Engineer: A lysine on a helix of our target, an archaeal DUF424 domain-containing protein, is met by both chains of the antibody Fv.

The target sequence is: MFAKVHKHSNGEVLACCDKELLGKTLQEGEITFEVRESFYKGFEISEEKLGELLKEAENANLVGEKVVRIALKKGLINEKSIKLIKNVPHVQIYKL

The starting design is: VH: QVQLVQSGAEVKKPGASVKVSCKAFGYTFTDDNVHWVRQAPGQGLEWVGWINFDTGKTNYAQKFQGRVTMTRDTSISTAYMELSRLRSDDTAVYYCARDGEDSLWDGIWGQGTMVTVSS VL: DIQMTQSPSSVSASVGDRVTIACRASESVARLLNWYQQRPGKAPQLLIYAADKLDSGVPSRFSGSGSGTDFTLTINSLQPEDFATYYCQQGFRLVETFGGGTKLEIK

Here is the predicted structure of the unmutated complex.
């Protein structure tokens, strides 16, 4: 899995994706979603590290069945927030 | 070697409760999910629910909602499943199983616990 | 809860045959679909996880495919030890579900 932390004046966004999705474009009908290296390619991380990063994250963007399954099974996301594009899970977490 | 060891067989009357234990050997449960699955004689597998060992959060199949309680004791690496208001159709072998290190189900199962509910 | 439907419920085959077992989900489970083998009197054993990935030590004659709602387990060149019951299971939602099982019998 890849993870990248984006720091902005308004806070931080954690971007995570499954390794095999990096650089790919998911297309289903009119919907197009690009797994951009500039947004998702940071460090390669373990399941344990993903859990640590998600517990501290204010905002997160997760794409891939492995990343989303780990987050779900650790109780770090709501399953109702999971969206599918070409059967690939995607979750956006917004903390206020 | 990793092993899940369950408590022994139980015989109960209708209306009673049963509590089955599942203890880890060869490793310690951490933030794993522990699943409970049952199988009535001659029937298929039926998922009962899971508990996250770290947080204690639970998820139950709709059929068991309100009758099952899953707990754990982190100090002894043991998960529990309690089923209340037993009926004869609760007669089954009850298995525990765990998720793997990467939160994928790795196929490590307990030996099963036979629960017989008879009047 | 997501309903998982297996077909056929039983199949008779000979050693060396190719057997295909289907599993359908009532809604998409992405690729988070597992296959288990259960021999009589034994606990189930994982064969395939994430639709198409073989568990460690599983013979290459087993393969899985599918995504979304439709999945298959294929056994090429059936061996005597393959006579068992096979279950699919979705792990995509917090509430997980098994299929009804497919019993594979020797002719």
């Amino acid at each position: 899995m890849f993870a990248k932390v984006h720091k902005h004046s308004n806070g931080e966004v954690l971007a995570c994706c499954d390794k095999e999705l990096l650089g790919k474009t998911l297309q289903e009908g009119e919907i197009t979603f690009e797994v951009r290296e500039s947004f998702y390619k940071g460090f390669e991380i373990s399941e344990e590290k993903l859990g640590e990063l998600l517990k501290e994250a204010e905002n997160a963007n997760l794409v891939g069945e492995k990343v989303v399954r780990i987050a779900l099974k650790k109780g770090l996301i709501n399953e109702k927030s999971i969206k599918l594009i070409k059967n690939v899970p995607h979750v956006q977490i917004y903390k206020l | 070697q990793v092993q899940l060891v369950q408590s022994g067989a139980e015989v109960k009357k209708p209306g009673a409760s049963v509590k089955v234990s599942c203890k880890a050997f060869g490793y310690t449960f951490t933030d794993d999910n522990v699943h409970w699955v049952r199988q009535a004689p001659g029937q298929g597998l039926e998922w009962v629910g899971w508990i996250n060992f770290d947080t204690g959060k639970t998820n139950y199949a709709q059929k068991f909602q309100g009758r099952v309680t899953m707990t754990r004791d982190t100090s002894i690496s043991t998960a529990y499943m309690e089923l209340s208001r037993l009926r004869s159709d609760d007669t089954a072998v009850y298995y525990c199983a765990r998720d793997g290190e990467d939160s994928l189900w790795d196929g490590i199962w307990g030996q099963g616990t036979m629960v017989t509910v008879s009047s | 809860d997501i309903q998982m439907t297996q077909s056929p419920s039983s199949v008779s085959a000979s050693v060396g045959d190719r057997v295909t077992i289907a599993c359908r989900a009532s809604e998409s489970v992405a690729r988070l679909l597992n296959w288990y083998q259960q021999r009589p009197g034994k606990a189930p054993q994982l064969l395939i996880y994430a639709a198409d990935k073989l568990d460690s030590g599983v013979p290459s004659r087993f393969s899985g495919s599918g995504s979304g709602t439709d999945f298959t387990l294929t056994i090429n060149s059936l061996q005597p030890e393959d006579f068992a019951t096979y279950y699919c299971q979705q792990g995509f939602r917090l509430v997980e579900t098994f299929g009804g099982g497919t019993k594979l019998e020797i002719k």

How does the antibody meet that lysine?

Analyst: Numbering sequentially along each chain, it is target Lys73. It forms salt bridges with heavy-chain Asp99 and light-chain Glu96 and rests against heavy-chain Trp50. Asp99 also pairs with nearby target Arg69. All structures and binding outcomes here are predictions, unsupported by experiment.

Engineer: What happens with arginine in place of heavy-chain Trp50 and leucine in place of heavy-chain Trp105?

Analyst: Predicted affinity is lower than for the starting design, which remains the current lead. Trp50 lies against target Lys73 and Trp105 grazes target Arg69, while neither replacement makes a lasting contact. Trading an aromatic face for a positive charge beside a lysine may be costly, though the two replacements cannot be judged separately.

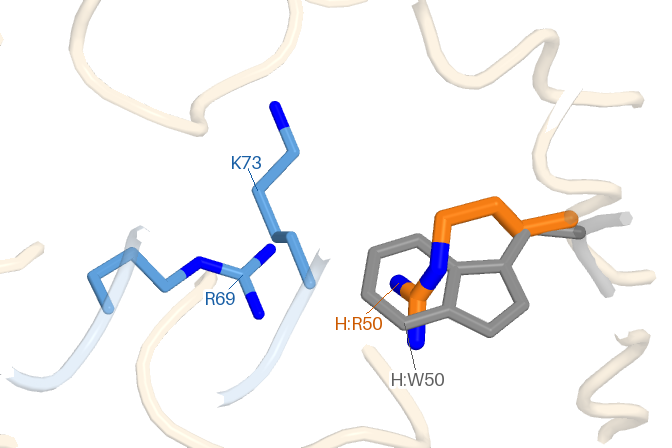
Arginine in place of heavy-chain Trp50, with the old side chain gray, the new one orange, and target Arg69 and Lys73 blue. In every panel, a dashed line is a polar contact in that particular model; the text follows the consensus of the predictions, so the two can differ.

Engineer: How about phenylalanine in place of heavy-chain Asp106 and leucine in place of light-chain Gly91?

Analyst: Predicted affinity is essentially unchanged, so neither is kept. Position 106 has no steady hold on the target either way. Leu91 retains the backbone hydrogen bond to target Arg69 and adds packing against it, but light-chain Glu96 loses its salt bridge to target Lys73. Gain and loss may cancel.

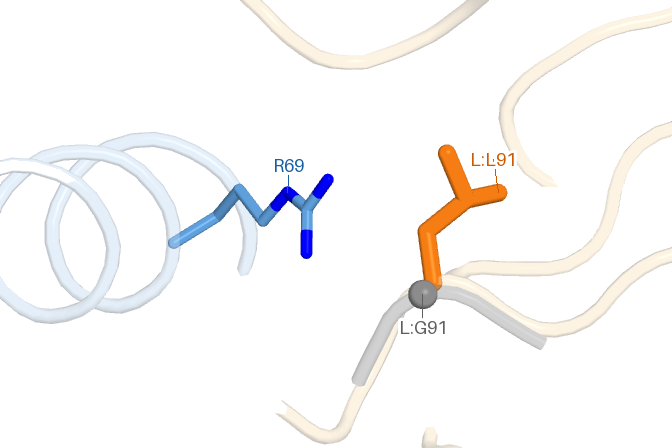
Leucine in place of light-chain Gly91, beside target Arg69.

Engineer: And tyrosine in place of light-chain Ser28, with histidine in place of light-chain Arg93?

Analyst: That pair is computed to be strongly unfavorable. In the current lead, Ser28 hydrogen-bonds to target Asn87, and Arg93 lies along target Glu79 and bonds to its backbone. The candidate cannot be placed reliably on the target, so disruption of those bonds is only an inference.

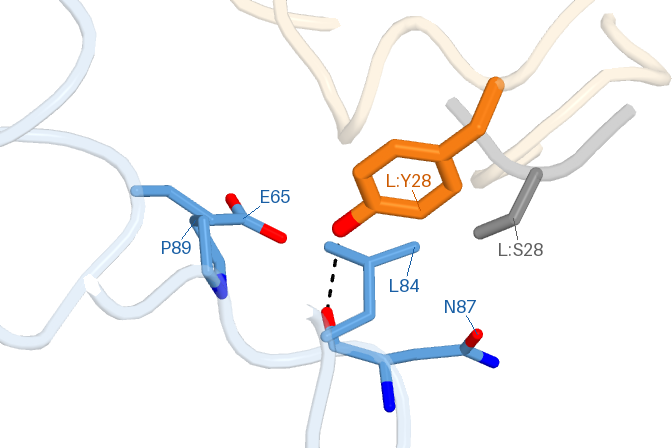
Tyrosine in place of light-chain Ser28, near target Glu65, Leu84, Asn87 and Pro89.

Engineer: What about glutamate in place of heavy-chain Trp50, tryptophan in place of light-chain Ser28 and leucine in place of light-chain Ala30?

Analyst: Predicted affinity is far lower, and the binding geometry is uncertain. The small Ser28 and Ala30 sit against target Asn87 and Pro89, where bulkier residues may not fit. Glutamate could in principle pair with target Lys73, but it gives up the aromatic packing there.

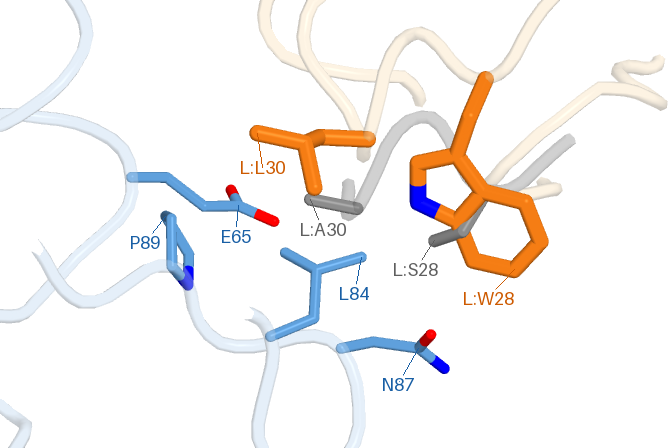
Leucine in place of light-chain Ala30 and tryptophan in place of light-chain Ser28, near target Asn87 and Pro89.

Engineer: Suppose we have tryptophan in place of heavy-chain Asp31, glutamate in place of heavy-chain Asn33 and alanine in place of light-chain Arg93?

Analyst: The set is computed to be highly unfavorable. It puts at risk Asp31's salt bridge to target Lys74 and the hydrogen bonds from Asn33 and Arg93 to the target backbone at Lys73 and Glu79. No dependable structure shows which matters most.

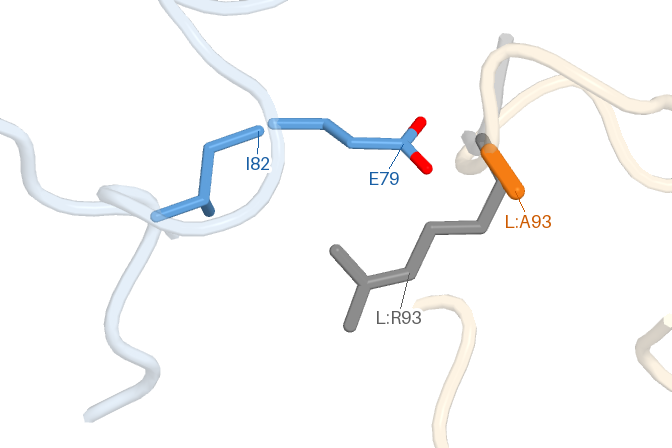
Alanine in place of light-chain Arg93, overlaid on the current lead's pose near target Glu79 and Ile82.

Engineer: How does tyrosine in place of heavy-chain Asn52 fare with leucine in place of heavy-chain Asp102?

Analyst: Predicted affinity is much lower. Asn52 only brushes target Lys73, while Asp102 forms a salt bridge with target Lys66 and a backbone hydrogen bond to target Glu47. Leucine would ease the charge repulsion with Glu47 but forfeit the bridge, and tyrosine may crowd its neighbors. The new contacts are unresolved.

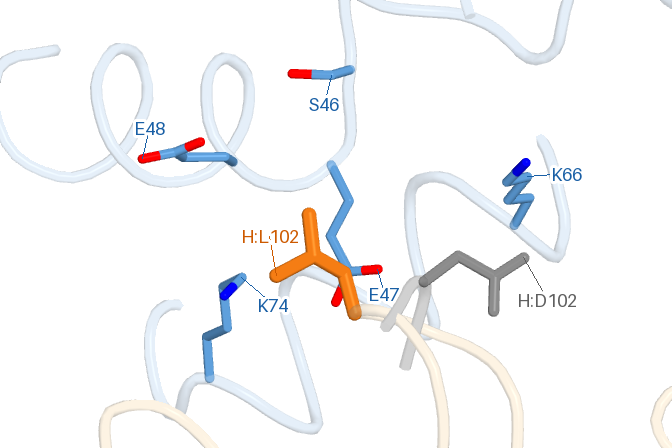
Leucine in place of heavy-chain Asp102, overlaid on the current lead's pose near target Glu47 and Lys66.

Engineer: What of asparagine in place of heavy-chain Asp31 and leucine in place of light-chain Glu96?

Analyst: This candidate is computed to be very unfavorable and has no trustworthy placement. The original acids pair with target Lys74 and Lys73, respectively. Neutralizing both plausibly weakens the predicted attraction to this positive patch.

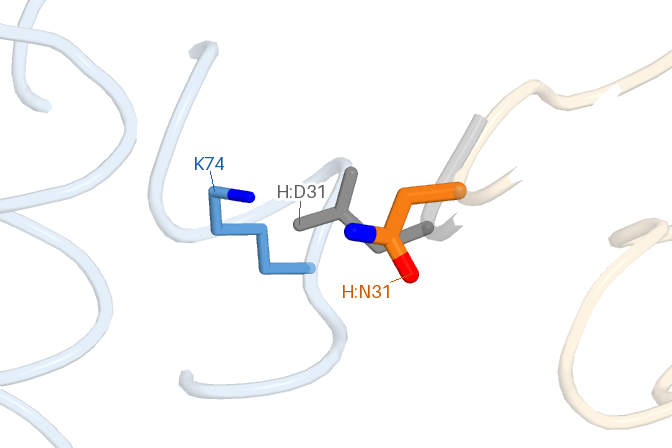
Asparagine in place of heavy-chain Asp31, beside target Lys74.

Engineer: What comes of serine in place of heavy-chain Asn33, glycine in place of light-chain Ser28 and arginine in place of light-chain Phe92?

Analyst: Predicted affinity falls far below the current lead's. Phe92 covers a nonpolar patch of target Ile82, Leu84 and Pro89, probably a poor home for a charge. The other replacements endanger hydrogen bonds to target Lys73 and Asn87, though the new complex is too uncertain to confirm this.

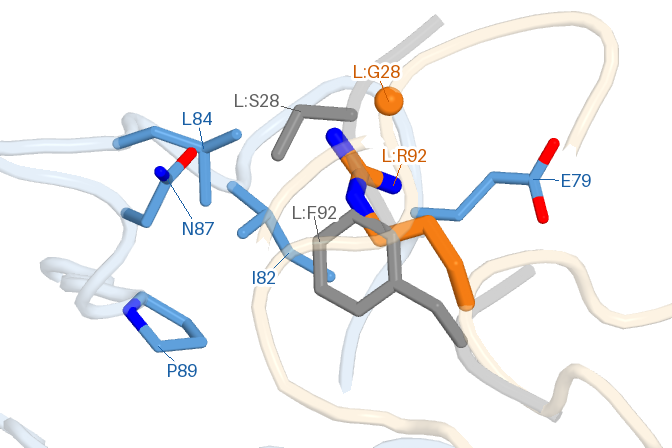
Arginine in place of light-chain Phe92 and glycine in place of light-chain Ser28, near target Ile82, Leu84, Asn87 and Pro89.

Engineer: And alanine in place of light-chain Ser28, with proline in place of light-chain Leu94?

Analyst: Predicted affinity drops sharply, and the arrangement is in doubt. Alanine lacks serine's hydroxyl for bonding to target Asn87. Leu94 touches target Leu72 and Glu79 and bonds to the latter through its backbone, which proline, having no amide hydrogen, may be unable to do.

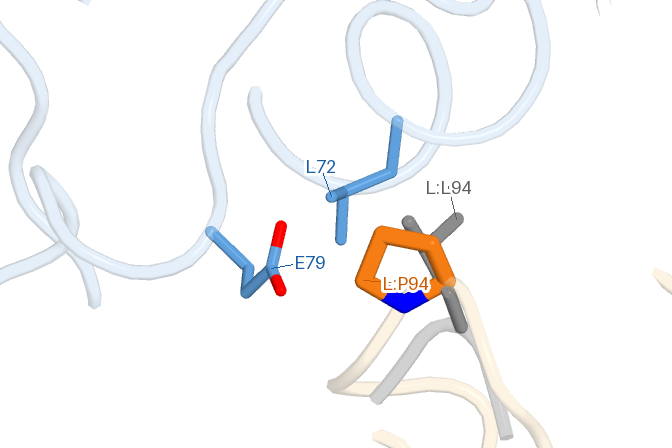
Proline in place of light-chain Leu94, near target Leu72 and Glu79.

Engineer: How about lysine in place of heavy-chain Ser103, phenylalanine in place of light-chain Ser28 and alanine in place of light-chain Leu32?

Analyst: Together they are computed to be strongly unfavorable, with no reliable binding geometry. Ser103 bonds to target Glu47 and Arg69 and touches Ile70, where a long, positive side chain may fit poorly. Phenylalanine cannot reproduce Ser28's bond to target Asn87, and alanine likely gives up Leu32's packing against target Glu65 and Arg69.

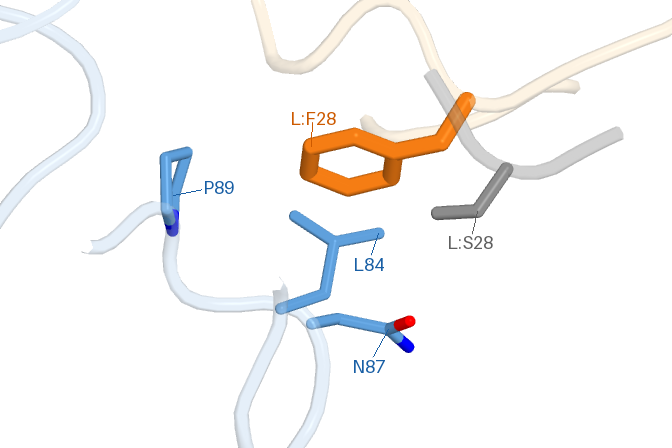
Phenylalanine in place of light-chain Ser28, near target Leu84, Asn87 and Pro89.

Engineer: What about leucine in place of heavy-chain Asp102, arginine in place of heavy-chain Ser103 and arginine in place of light-chain Gly91?

Analyst: Predicted affinity is much lower. The candidate removes the acid paired with target Lys66 and puts positive charges at two positions whose backbones bond to target Arg69. Repulsion and crowding are plausible, but the new contacts cannot be read with confidence.

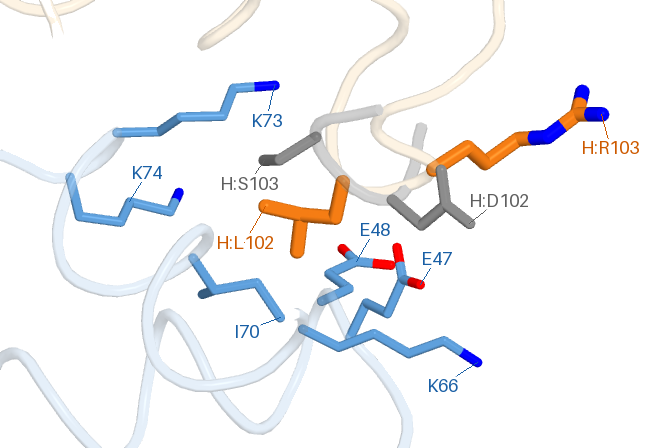
Leucine in place of heavy-chain Asp102 and arginine in place of heavy-chain Ser103, near target Glu47, Lys66, Ile70 and Lys73.

Engineer: Suppose we have glutamate in place of heavy-chain Trp50 and tryptophan in place of heavy-chain Asp99?

Analyst: The exchange is computed to be highly unfavorable, and its placement is unsettled. Asp99 bridges both target Arg69 and Lys73, while Trp50 flanks that lysine. An acid and an aromatic ring are still present after the swap, which suggests that their exact locations matter.

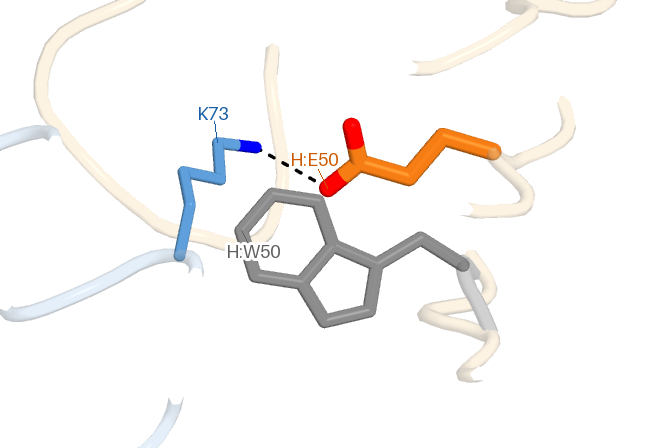
Glutamate in place of heavy-chain Trp50, beside target Lys73.

Engineer: How does leucine in place of heavy-chain Asp102 fare with valine in place of light-chain Phe92?

Analyst: Predicted affinity is far lower, without a dependable structure. Leucine cannot keep the salt bridge to target Lys66, and valine may be too short to cover target Ile82, Leu84 and Pro89. Every candidate with Leu102 fares poorly, but none has that replacement alone.

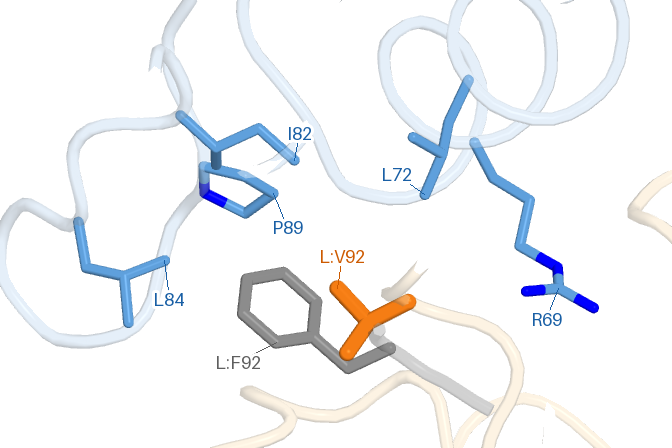
Valine in place of light-chain Phe92, near target Ile82, Leu84 and Pro89.

Engineer: And proline in place of heavy-chain Glu101, with leucine in place of light-chain Gly91?

Analyst: Predicted affinity is higher, and this candidate becomes the current lead. Glu101 only skims target Glu47, Pro101 makes no lasting contact, and Leu91 keeps the backbone bond to target Arg69. Meanwhile heavy-chain Ser103 loses hydrogen bonds to target Glu47 and Arg69, and light-chain Glu96 loses its bridge to target Lys73, so the contacts do not explain the gain. Proline may stiffen the loop or relieve repulsion between the glutamates, but neither replacement appears alone.

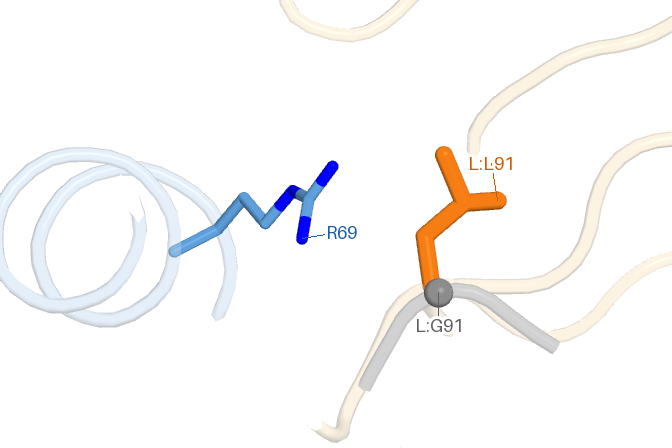
Leucine in place of light-chain Gly91, beside target Arg69.

Engineer: What happens with asparagine in place of heavy-chain Lys57, proline in place of heavy-chain Gly100 and leucine in place of light-chain Phe92?

Analyst: The set is computed to be strongly favorable, and all three join the current lead. Pro100 makes a backbone hydrogen bond to target Lys73, where glycine has no steady contact. Lys57 grazes target Gly75, while Asn57 has no lasting partner. Leu92 still covers target Leu84 and Pro89 but leaves Ile82. Light-chain Arg93 gains a bond to that isoleucine's backbone and a salt bridge to target Glu79, and light-chain Arg31 adds a backbone bond to target Glu65. The loops may settle more snugly, though no single replacement can take the credit.

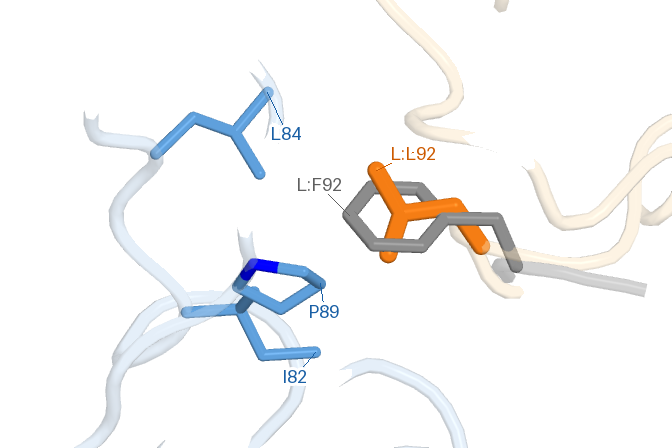
Leucine in place of light-chain Phe92, near target Ile82, Leu84 and Pro89.

Engineer: Which design is best overall?

Analyst: This last one, with predicted affinity far above the start and a confidently modelled interface. It carries heavy-chain Asn57, Pro100 and Pro101, and light-chain Leu91 and Leu92.

Its sequence is: VH: QVQLVQSGAEVKKPGASVKVSCKAFGYTFTDDNVHWVRQAPGQGLEWVGWINFDTGNTNYAQKFQGRVTMTRDTSISTAYMELSRLRSDDTAVYYCARDPPDSLWDGIWGQGTMVTVSS VL: DIQMTQSPSSVSASVGDRVTIACRASESVARLLNWYQQRPGKAPQLLIYAADKLDSGVPSRFSGSGSGTDFTLTINSLQPEDFATYYCQQLLRLVETFGGGTKLEIK

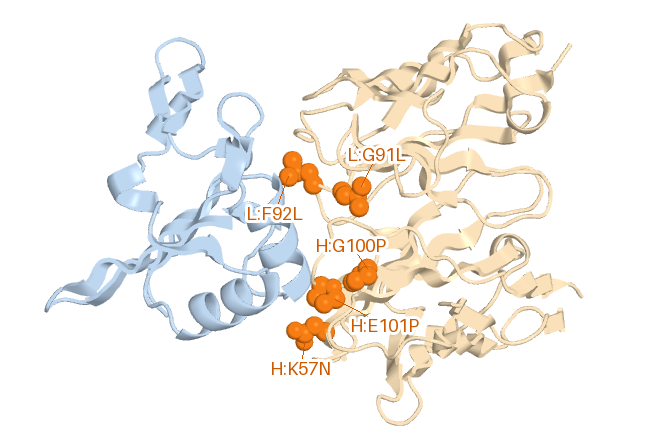
The whole final complex, with the target pale blue, the binder pale orange and side chains that differ from the start as orange spheres.

Engineer: So what does this target want from a binder?

Analyst: The predictions favor acids facing its basic helix: heavy-chain Asp99 for target Arg69 and Lys73, heavy-chain Asp31 for target Lys74, and light-chain Glu96, now paired with target Arg69. Nonpolar side chains flank these pairs, with heavy-chain Trp50 against Lys73, and heavy-chain Leu104 and light-chain Leu32 and Leu91 against Arg69. Prolines at heavy-chain positions 100 and 101 belong to the favorable combinations.

On the light chain, they favor arginines at 31 and 93 for target Glu65 and Glu79, leucine at 92 for target Leu84 and Pro89, and a small hydrogen-bonding residue at 28 for target Asn87. They disfavor combinations that remove the salt-bridging acids, add positive charge beside the basic helix or on the nonpolar patch, or replace light-chain Ser28. Because every candidate combines replacements, each of these preferences remains an inference.